# Side-chain substitutions in a minibinder against UPF0102 protein AUK64_1632

The target was the bacterial UPF0102 protein AUK64_1632.

Target sequence: MKVMAKHNELGKLGEEIALHYLIGKGYEIVERNWHNIHKEIDIIAKKGKELVIVEVKTRQSDEYGEPDAAVTRQKQSRLISAANAYLFEKKLDLGTRFDIISIVFQGEDPIINHIEDAFLP

Starting binder sequence: MSEEEKKKKKEEAKEFMKEQIEKHPDSFLSFLENPKINKRMLEIIYGGYYEAFEDEDIKELIEYAKKVREKQ

Predicted structure:
């Protein structure tokens, strides 16, 4: 139970950090933890006229391995589907962009890597 | 950067953050008052944006967020 609770707490902290990182970079936050049936989006932001779909990946540093900042093709497909559902639900006609924010903790210090336009639909 | 430019950038940043607080007051309160979020982490997350802020500016933003929440 402690391992699962620790994992959940790290992910929650990472999402909070990503949210505030985006605010500090001038993004407008539109939604967080958006759900629709089986569709999930960590953060939906806006910059200019572009809707930005953000996936947050959080890990503790591991000297033996690199954090995987890449998003699987299956996850990419799910995010694209979720973004389309969001646009339909909100009746929005906006361009969309898909970003990844990778957060790796070295001890208590977060290393933030924001990958803009990480993949195309 | 001149002292006038620093003040202008700080006021612009503070105004922007207040706009975001209007939309997400609970998130800002949870974040800024989180004991796991120390000054070093804020410097990493916000960078130059936070470096313009003094402790008094952060307290002002926290109080602003509390007022926004009370109005909801």
């Amino acid at each position: 139970m402690k391992v699962m609770a620790k994992h959940n707490e790290l992910g929650k902290l990472g999402e909070e950090i990503a949210l505030h990182y985006l605010i500090g970079k001038g993004y407008e936050i539109v939604e967080r933890n958006w759900h629709n049936i089986h569709k999930e989006i960590d953060i939906i932001a806006k910059k200019g006229k572009e809707l930005v779909i953000v996936e947050v990946k959080t890990r503790q540093s591991d000297e033996y391995g690199e954090p995987d900042a890449a998003v699987t093709r299956q996850k990419q497909s799910r995010l694209i589907s979720a973004a389309n559902a969001y646009l339909f639900e909100k009746k929005l006609d906006l361009g969309t962009r898909f970003d990844i924010i990778s957060i790796v903790f070295q001890g208590e210090d977060p290393i933030i890597n924001h990958i803009e336009d990480a993949f195309l639909p | 950067m001149s002292e006038e430019e620093k003040k202008k950038k700080k006021e612009e940043a503070k105004e922007f953050m207040k706009e975001q607080i209007e939309k997400h007051p609970d998130s800002f309160l949870s974040f800024l008052e989180n004991p796991k979020i120390n000054k070093r982490m804020l410097e990493i997350i916000y960078g130059g944006y936070y470096e313009a802020f003094e402790d008094e500016d952060i307290k002002e933003l926290i109080e602003y967020a509390k007022k926004v929440r009370e109005k909801q």

All structures and binding effects were predicted by computation, and none was measured.

Mutant 1. The starting binder, the first template, received Phe16 to Tyr and Phe28 to Tyr. Phe16 had rested against target Ile23 and Gly26, and Phe28 against target His20 and Ile23. The pair was predicted to underperform the template and was dropped. No reliable bound arrangement emerged. Burying a hydroxyl without a partner is costly, which might have mattered at either site.

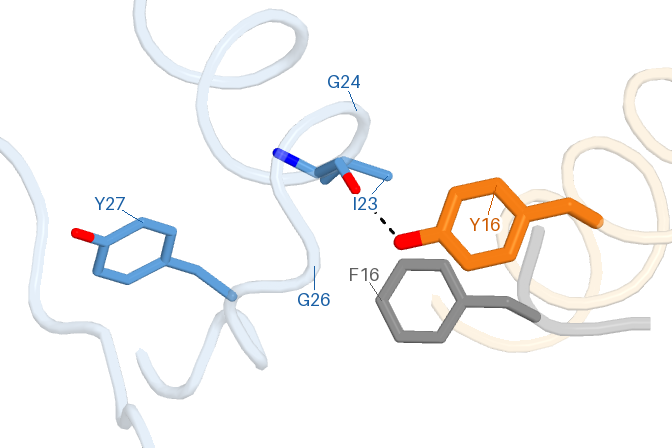
Phe16 to Tyr near target Ile23 and Gly26, with the old side chain gray, the new one orange and target residues blue. Throughout, dashed lines are the polar contacts of just the one model drawn; some don't hold up in repeat predictions, and the text doesn't count them.

Mutant 2. In binder helix 3, Met41 to Leu and Ile45 to Leu altered two neighbours of target Ile17. Met41 had also touched target Pro110, and Ile45 target His20 and Tyr21. Predicted binding was essentially unchanged, and the template stayed. Leu41 kept both contacts, whereas Leu45 lost His20. Elsewhere, binder Tyr46 gained target Ile23, but binder Ile44 lost its packing and Lys36 its salt bridge. Leucine apparently preserved enough hydrophobic surface.

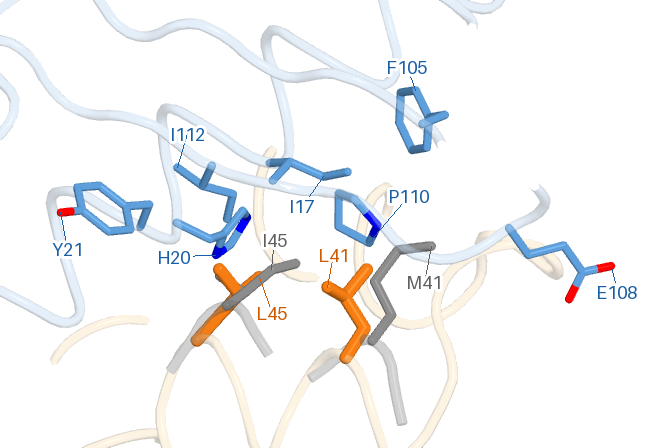
Met41 to Leu and Ile45 to Leu among target Ile17, His20, Tyr21 and Pro110.

Mutant 3. Phe16 to Tyr, beside target Ile23 and Gly26, accompanied Phe31 to Tyr in helix 2, where the ring had lain against target Glu16 and His20. These substitutions were expected to impair binding severely and were discarded. The binder could not be placed with confidence, suggesting that at least one site accommodated a hydroxyl poorly.

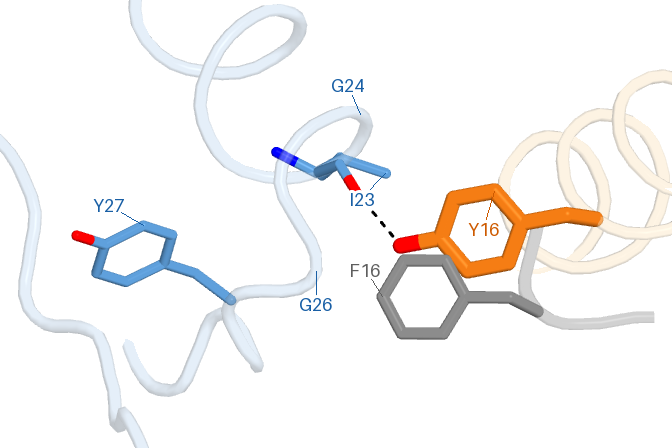
Phe16 to Tyr beside target Ile23, Gly24, Gly26 and Tyr27.

Mutant 4. Gln20 to Glu altered a helix 1 contact with target Ile23. Tyr46 to Phe altered a loop residue that had hydrogen-bonded to target His20 and touched Gly24. The mutant fell below the template in the predictions and was not kept. Its binding mode was uncertain; the missing hydroxyl and the new charge near a hydrophobic residue were both plausible causes.

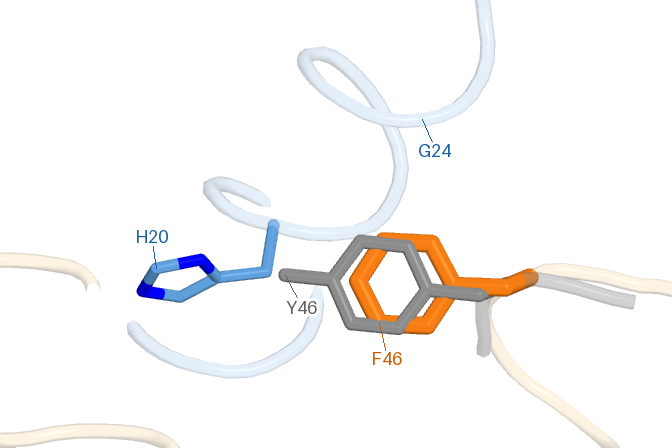
Tyr46 to Phe beside target His20 and Gly24.

Mutant 5. Lys23 to His came with Tyr49 to Ser. Lys23, in helix 1, had formed a salt bridge with target Glu28, while loop residue Tyr49 had grazed target Gly24. The computed effect on binding was negligible, so the template remained. Neither new residue held a lasting contact, and binder Lys36 lost its bridge to target Glu9. Both bridges seemed dispensable, as ion pairs exposed to water often are.

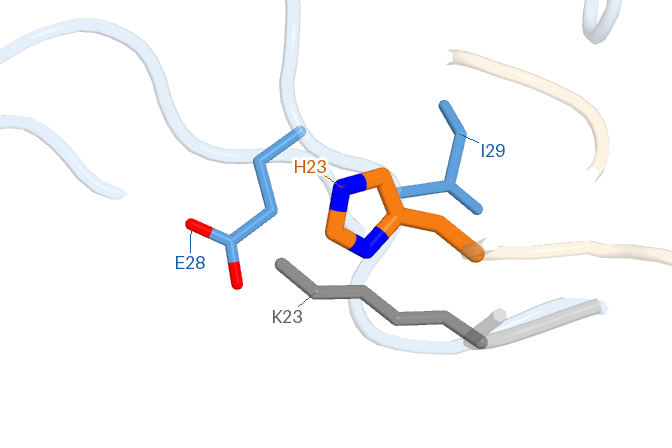
Lys23 to His near target Glu28 and Ile29.

Mutant 6. Lys14 to Arg changed a helix 1 position without stable target contacts, and Asn38 to Ser a loop residue that had brushed target Glu108. The pair was predicted to improve binding, and this mutant became the template. Neither new residue engaged the target steadily, although binder Met41 gained target Glu108 and lost Ile17. The contacts offered no clear explanation for the gain.

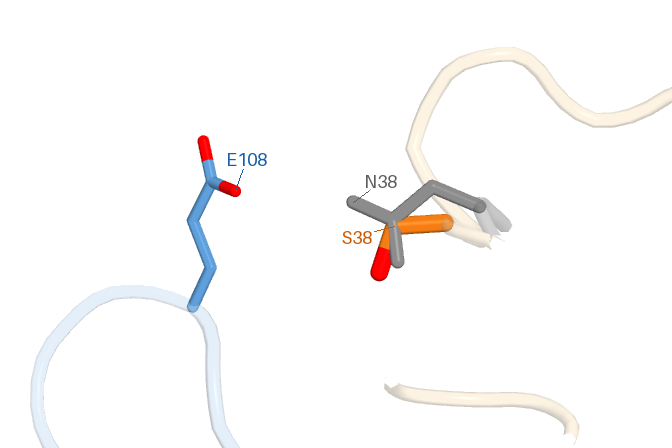
Asn38 to Ser near target Glu108.

Mutant 7. Met41 to Lys replaced a side chain lying against target Phe105, Glu108 and Pro110, while Tyr50 to Gln changed a loop residue with no regular target partner. The mutant outperformed the template computationally and replaced it. Lys41 retained Pro110 and formed a salt bridge with Glu108 and a hydrogen bond to its backbone. Binder Ser30, Asn34 and the Phe31 backbone also gained hydrogen bonds to target Glu16, while Gln50 remained uninvolved. Either set of polar contacts could have contributed.

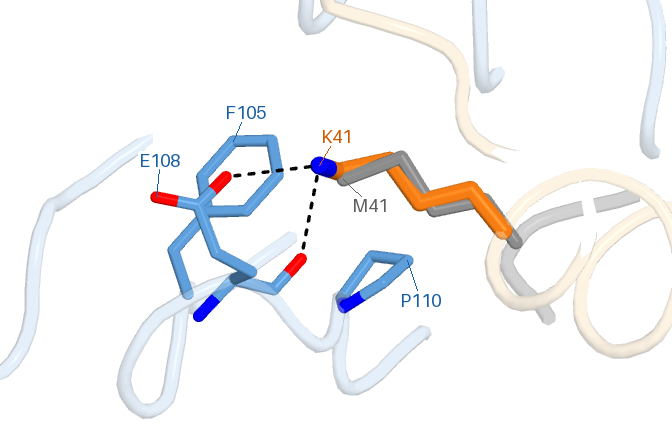
Met41 to Lys among target Phe105, Glu108 and Pro110.

Mutant 8. Phe28 to Tyr, against target His20 and Ile23, was combined with Ile44 to Asn in helix 3, against target Asp109 and Pro110. The effect was a sharp reduction in predicted binding, and both were dropped. No dependable complex was obtained. Each substitution made a packing residue more polar, probably raising the cost of shedding water.

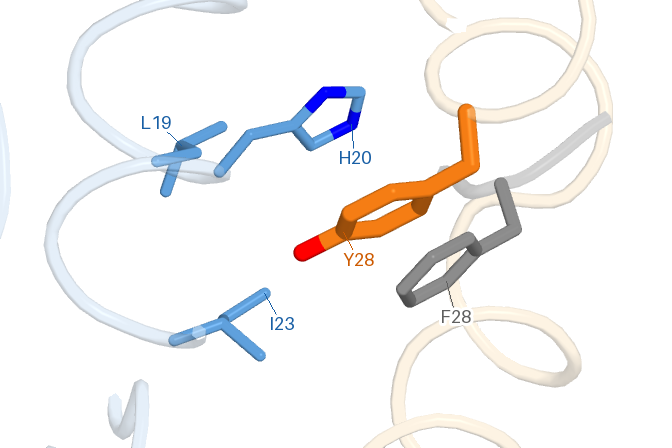
Phe28 to Tyr beside target Leu19, His20 and Ile23.

Mutant 9. Phe31 to Asn removed the ring covering target Glu16 and His20, and Arg40 to Ile removed the helix 3 residue salt-bridged to target Asp109. Together they were expected to weaken binding greatly, so the template stood. The binder's position was unresolved, but asparagine presumably could not replace the aromatic surface, and isoleucine offered no charge.

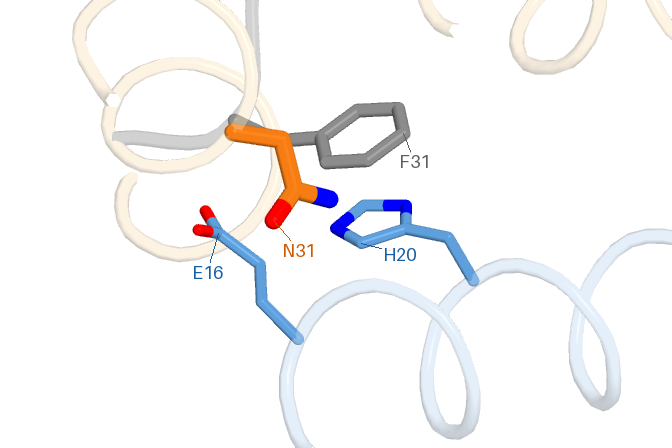
Phe31 to Asn, overlaid on the template's pose, near target Glu16 and His20.

Mutant 10. Phe28 to Thr and Phe31 to Tyr changed both helix 2 rings around target His20, which had also touched target Ile23 and Glu16, respectively. The predictions put this mutant far below the template, and it was set aside. It had no convincing bound geometry. Together with earlier mutants, this suggested a preference for large, nonpolar rings here, although neither position was varied alone.

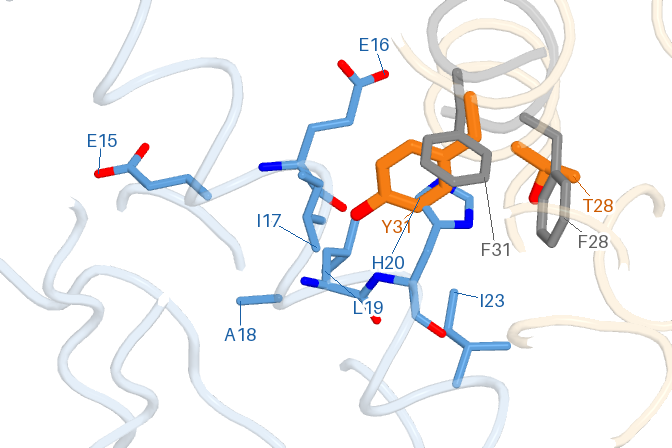
Phe28 to Thr and Phe31 to Tyr, overlaid on the template's pose, near target Glu16, His20 and Ile23.

Mutant 11. Glu15 to Lys reversed a helix 1 charge that had no steady target partner. Lys41 to Met restored the original residue where lysine had bonded to target Glu108 and touched Pro110. The modelled effect was stronger binding, and both entered the template. Met41 lay against target Phe105 and Pro110, while Lys15 made no lasting contact. Hydrophobic packing may have offset the lost bonds, or the charge reversal may have acted at a distance. With second substitutions present here and in mutant 7, neither methionine nor lysine was shown to be superior.

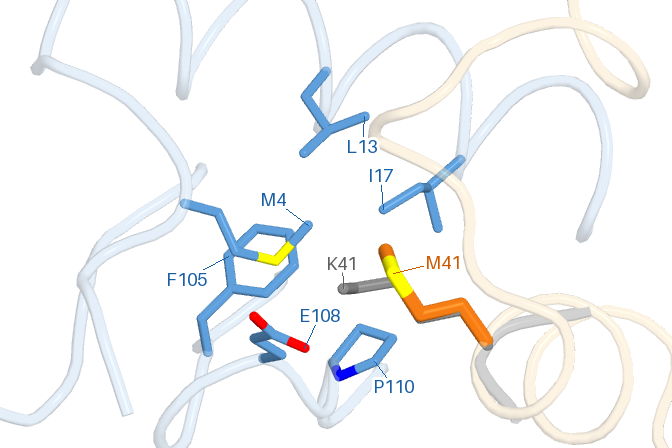
Lys41 to Met among target Phe105, Glu108 and Pro110.

Mutant 12. Met41 to Phe, against target Phe105 and Pro110, accompanied Tyr46 to Phe, where the tyrosine had hydrogen-bonded to target His20 and touched Ile23 and Gly24. The pair was predicted to impair binding greatly and was discarded. No trustworthy interface emerged. A rigid ring may have fitted position 41 less readily than leucine, lysine or methionine, but the lost hydroxyl at 46 could also have been responsible.

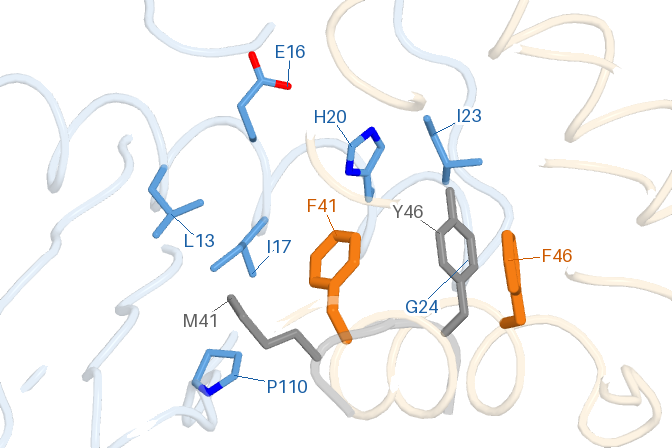
Met41 to Phe and Tyr46 to Phe near target Ile17, His20, Gly24 and Pro110.

Mutant 13. Phe16 to Val shortened a residue that by then rested on target Gly24, and His24 to Tyr enlarged a loop residue that had skimmed target Ile23 and Ile29. The mutant trailed the template by a wide predicted margin and was dropped. Tyr24 packed against both isoleucines and hydrogen-bonded to the Ile29 backbone. However, Val16 lost contact, and binder Phe31 and Asn34 lost their hydrogen bonds to target Glu16. These losses apparently outweighed the local gain.

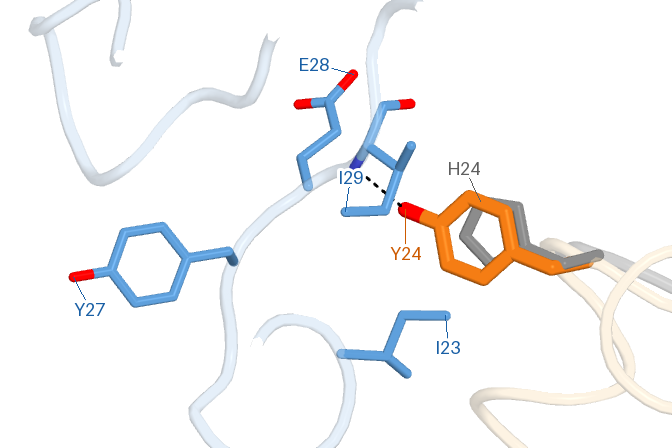
His24 to Tyr beside target Ile23 and Ile29.

Mutant 14. Ile37 to Leu and Tyr49 to Asn changed two loop residues, the first packed against target Leu13 and the second only grazing target Gly24. Computed binding fell steeply, and the template was retained. Leu37 met target Ile17 instead, Asn49 held no steady contact, and the same two hydrogen bonds to target Glu16 disappeared. The different branching of leucine may have displaced the loop carrying binder Asn34.

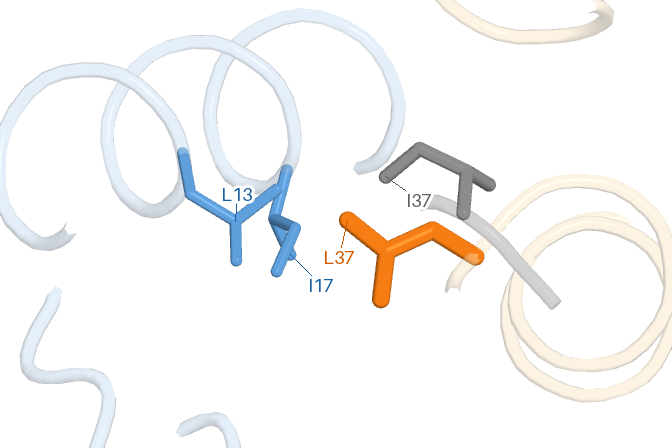
Ile37 to Leu near target Leu13 and Ile17.

Mutant 15. Gln20 to Glu, against target Ile23, was paired with Ile37 to Leu, against target Leu13. These substitutions were expected to weaken binding markedly and were not adopted. Glu20 kept its contact, but Leu37 had no stable partner, and both hydrogen bonds to target Glu16 were again lost. The recurrence implicated Leu37, without excluding a cost from Glu20.

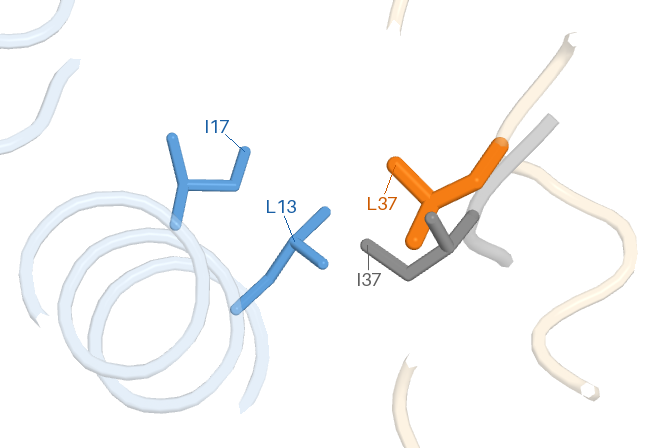
Ile37 to Leu with target Leu13 and Ile17.

Mutant 16. Phe28 to Tyr and Tyr46 to Phe exchanged ring types at two positions touching target His20 and Ile23, where Tyr46 had supplied a hydrogen bond to His20. The mutant was predicted to underperform the template badly and was rejected. Its placement on the target was uncertain. Since the composition was unchanged, the location of the hydroxyl appeared to matter.

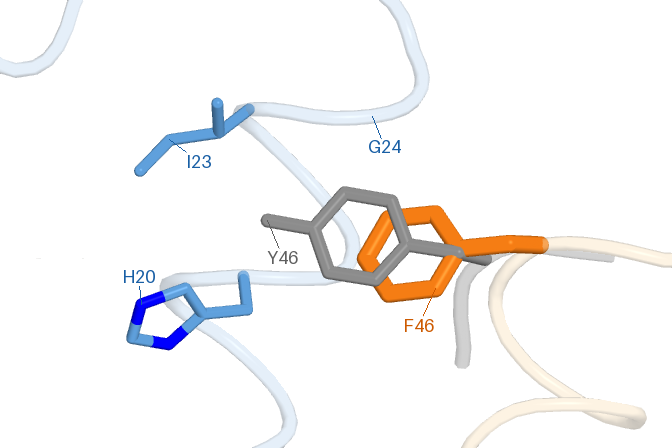
Tyr46 to Phe beside target His20, Ile23 and Gly24.

The best design was mutant 11, predicted to bind far better than the starting binder. It carried Lys14 to Arg, Glu15 to Lys, Asn38 to Ser and Tyr50 to Gln. None of these residues steadily touched the target in its confidently modelled interface, so their benefit was presumably indirect.

Final binder sequence: MSEEEKKKKKEEARKFMKEQIEKHPDSFLSFLENPKISKRMLEIIYGGYQEAFEDEDIKELIEYAKKVREKQ

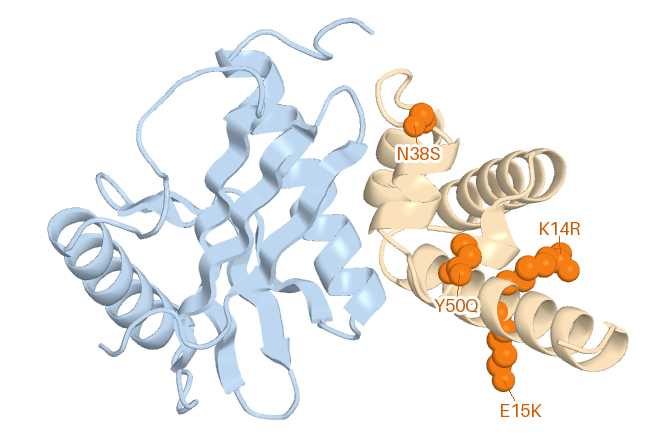
The final complex, with the target pale blue, the binder pale orange and side chains differing from the start as orange spheres.

The predictions favored a binder that surrounded target His20 with phenylalanines at 28 and 31, an aliphatic residue at 45 and a hydrogen-bonding tyrosine at 46. They also favored isoleucine at 37 against target Leu13, and hydrogen bonds from binder Asn34 and the Phe31 backbone to target Glu16. Near target Asp109 and Pro110, the preferred designs kept Arg40, a nonpolar Ile44 and a flexible methionine or lysine at 41, while binder Phe16 and Gln20 covered target Gly24 and Ile23.

Because substitutions came in pairs, individual liabilities remained inferences. The predictions argued against polar or smaller residues at binder positions 16, 28 and 31, against leucine at 37, and against removing the hydroxyl of Tyr46.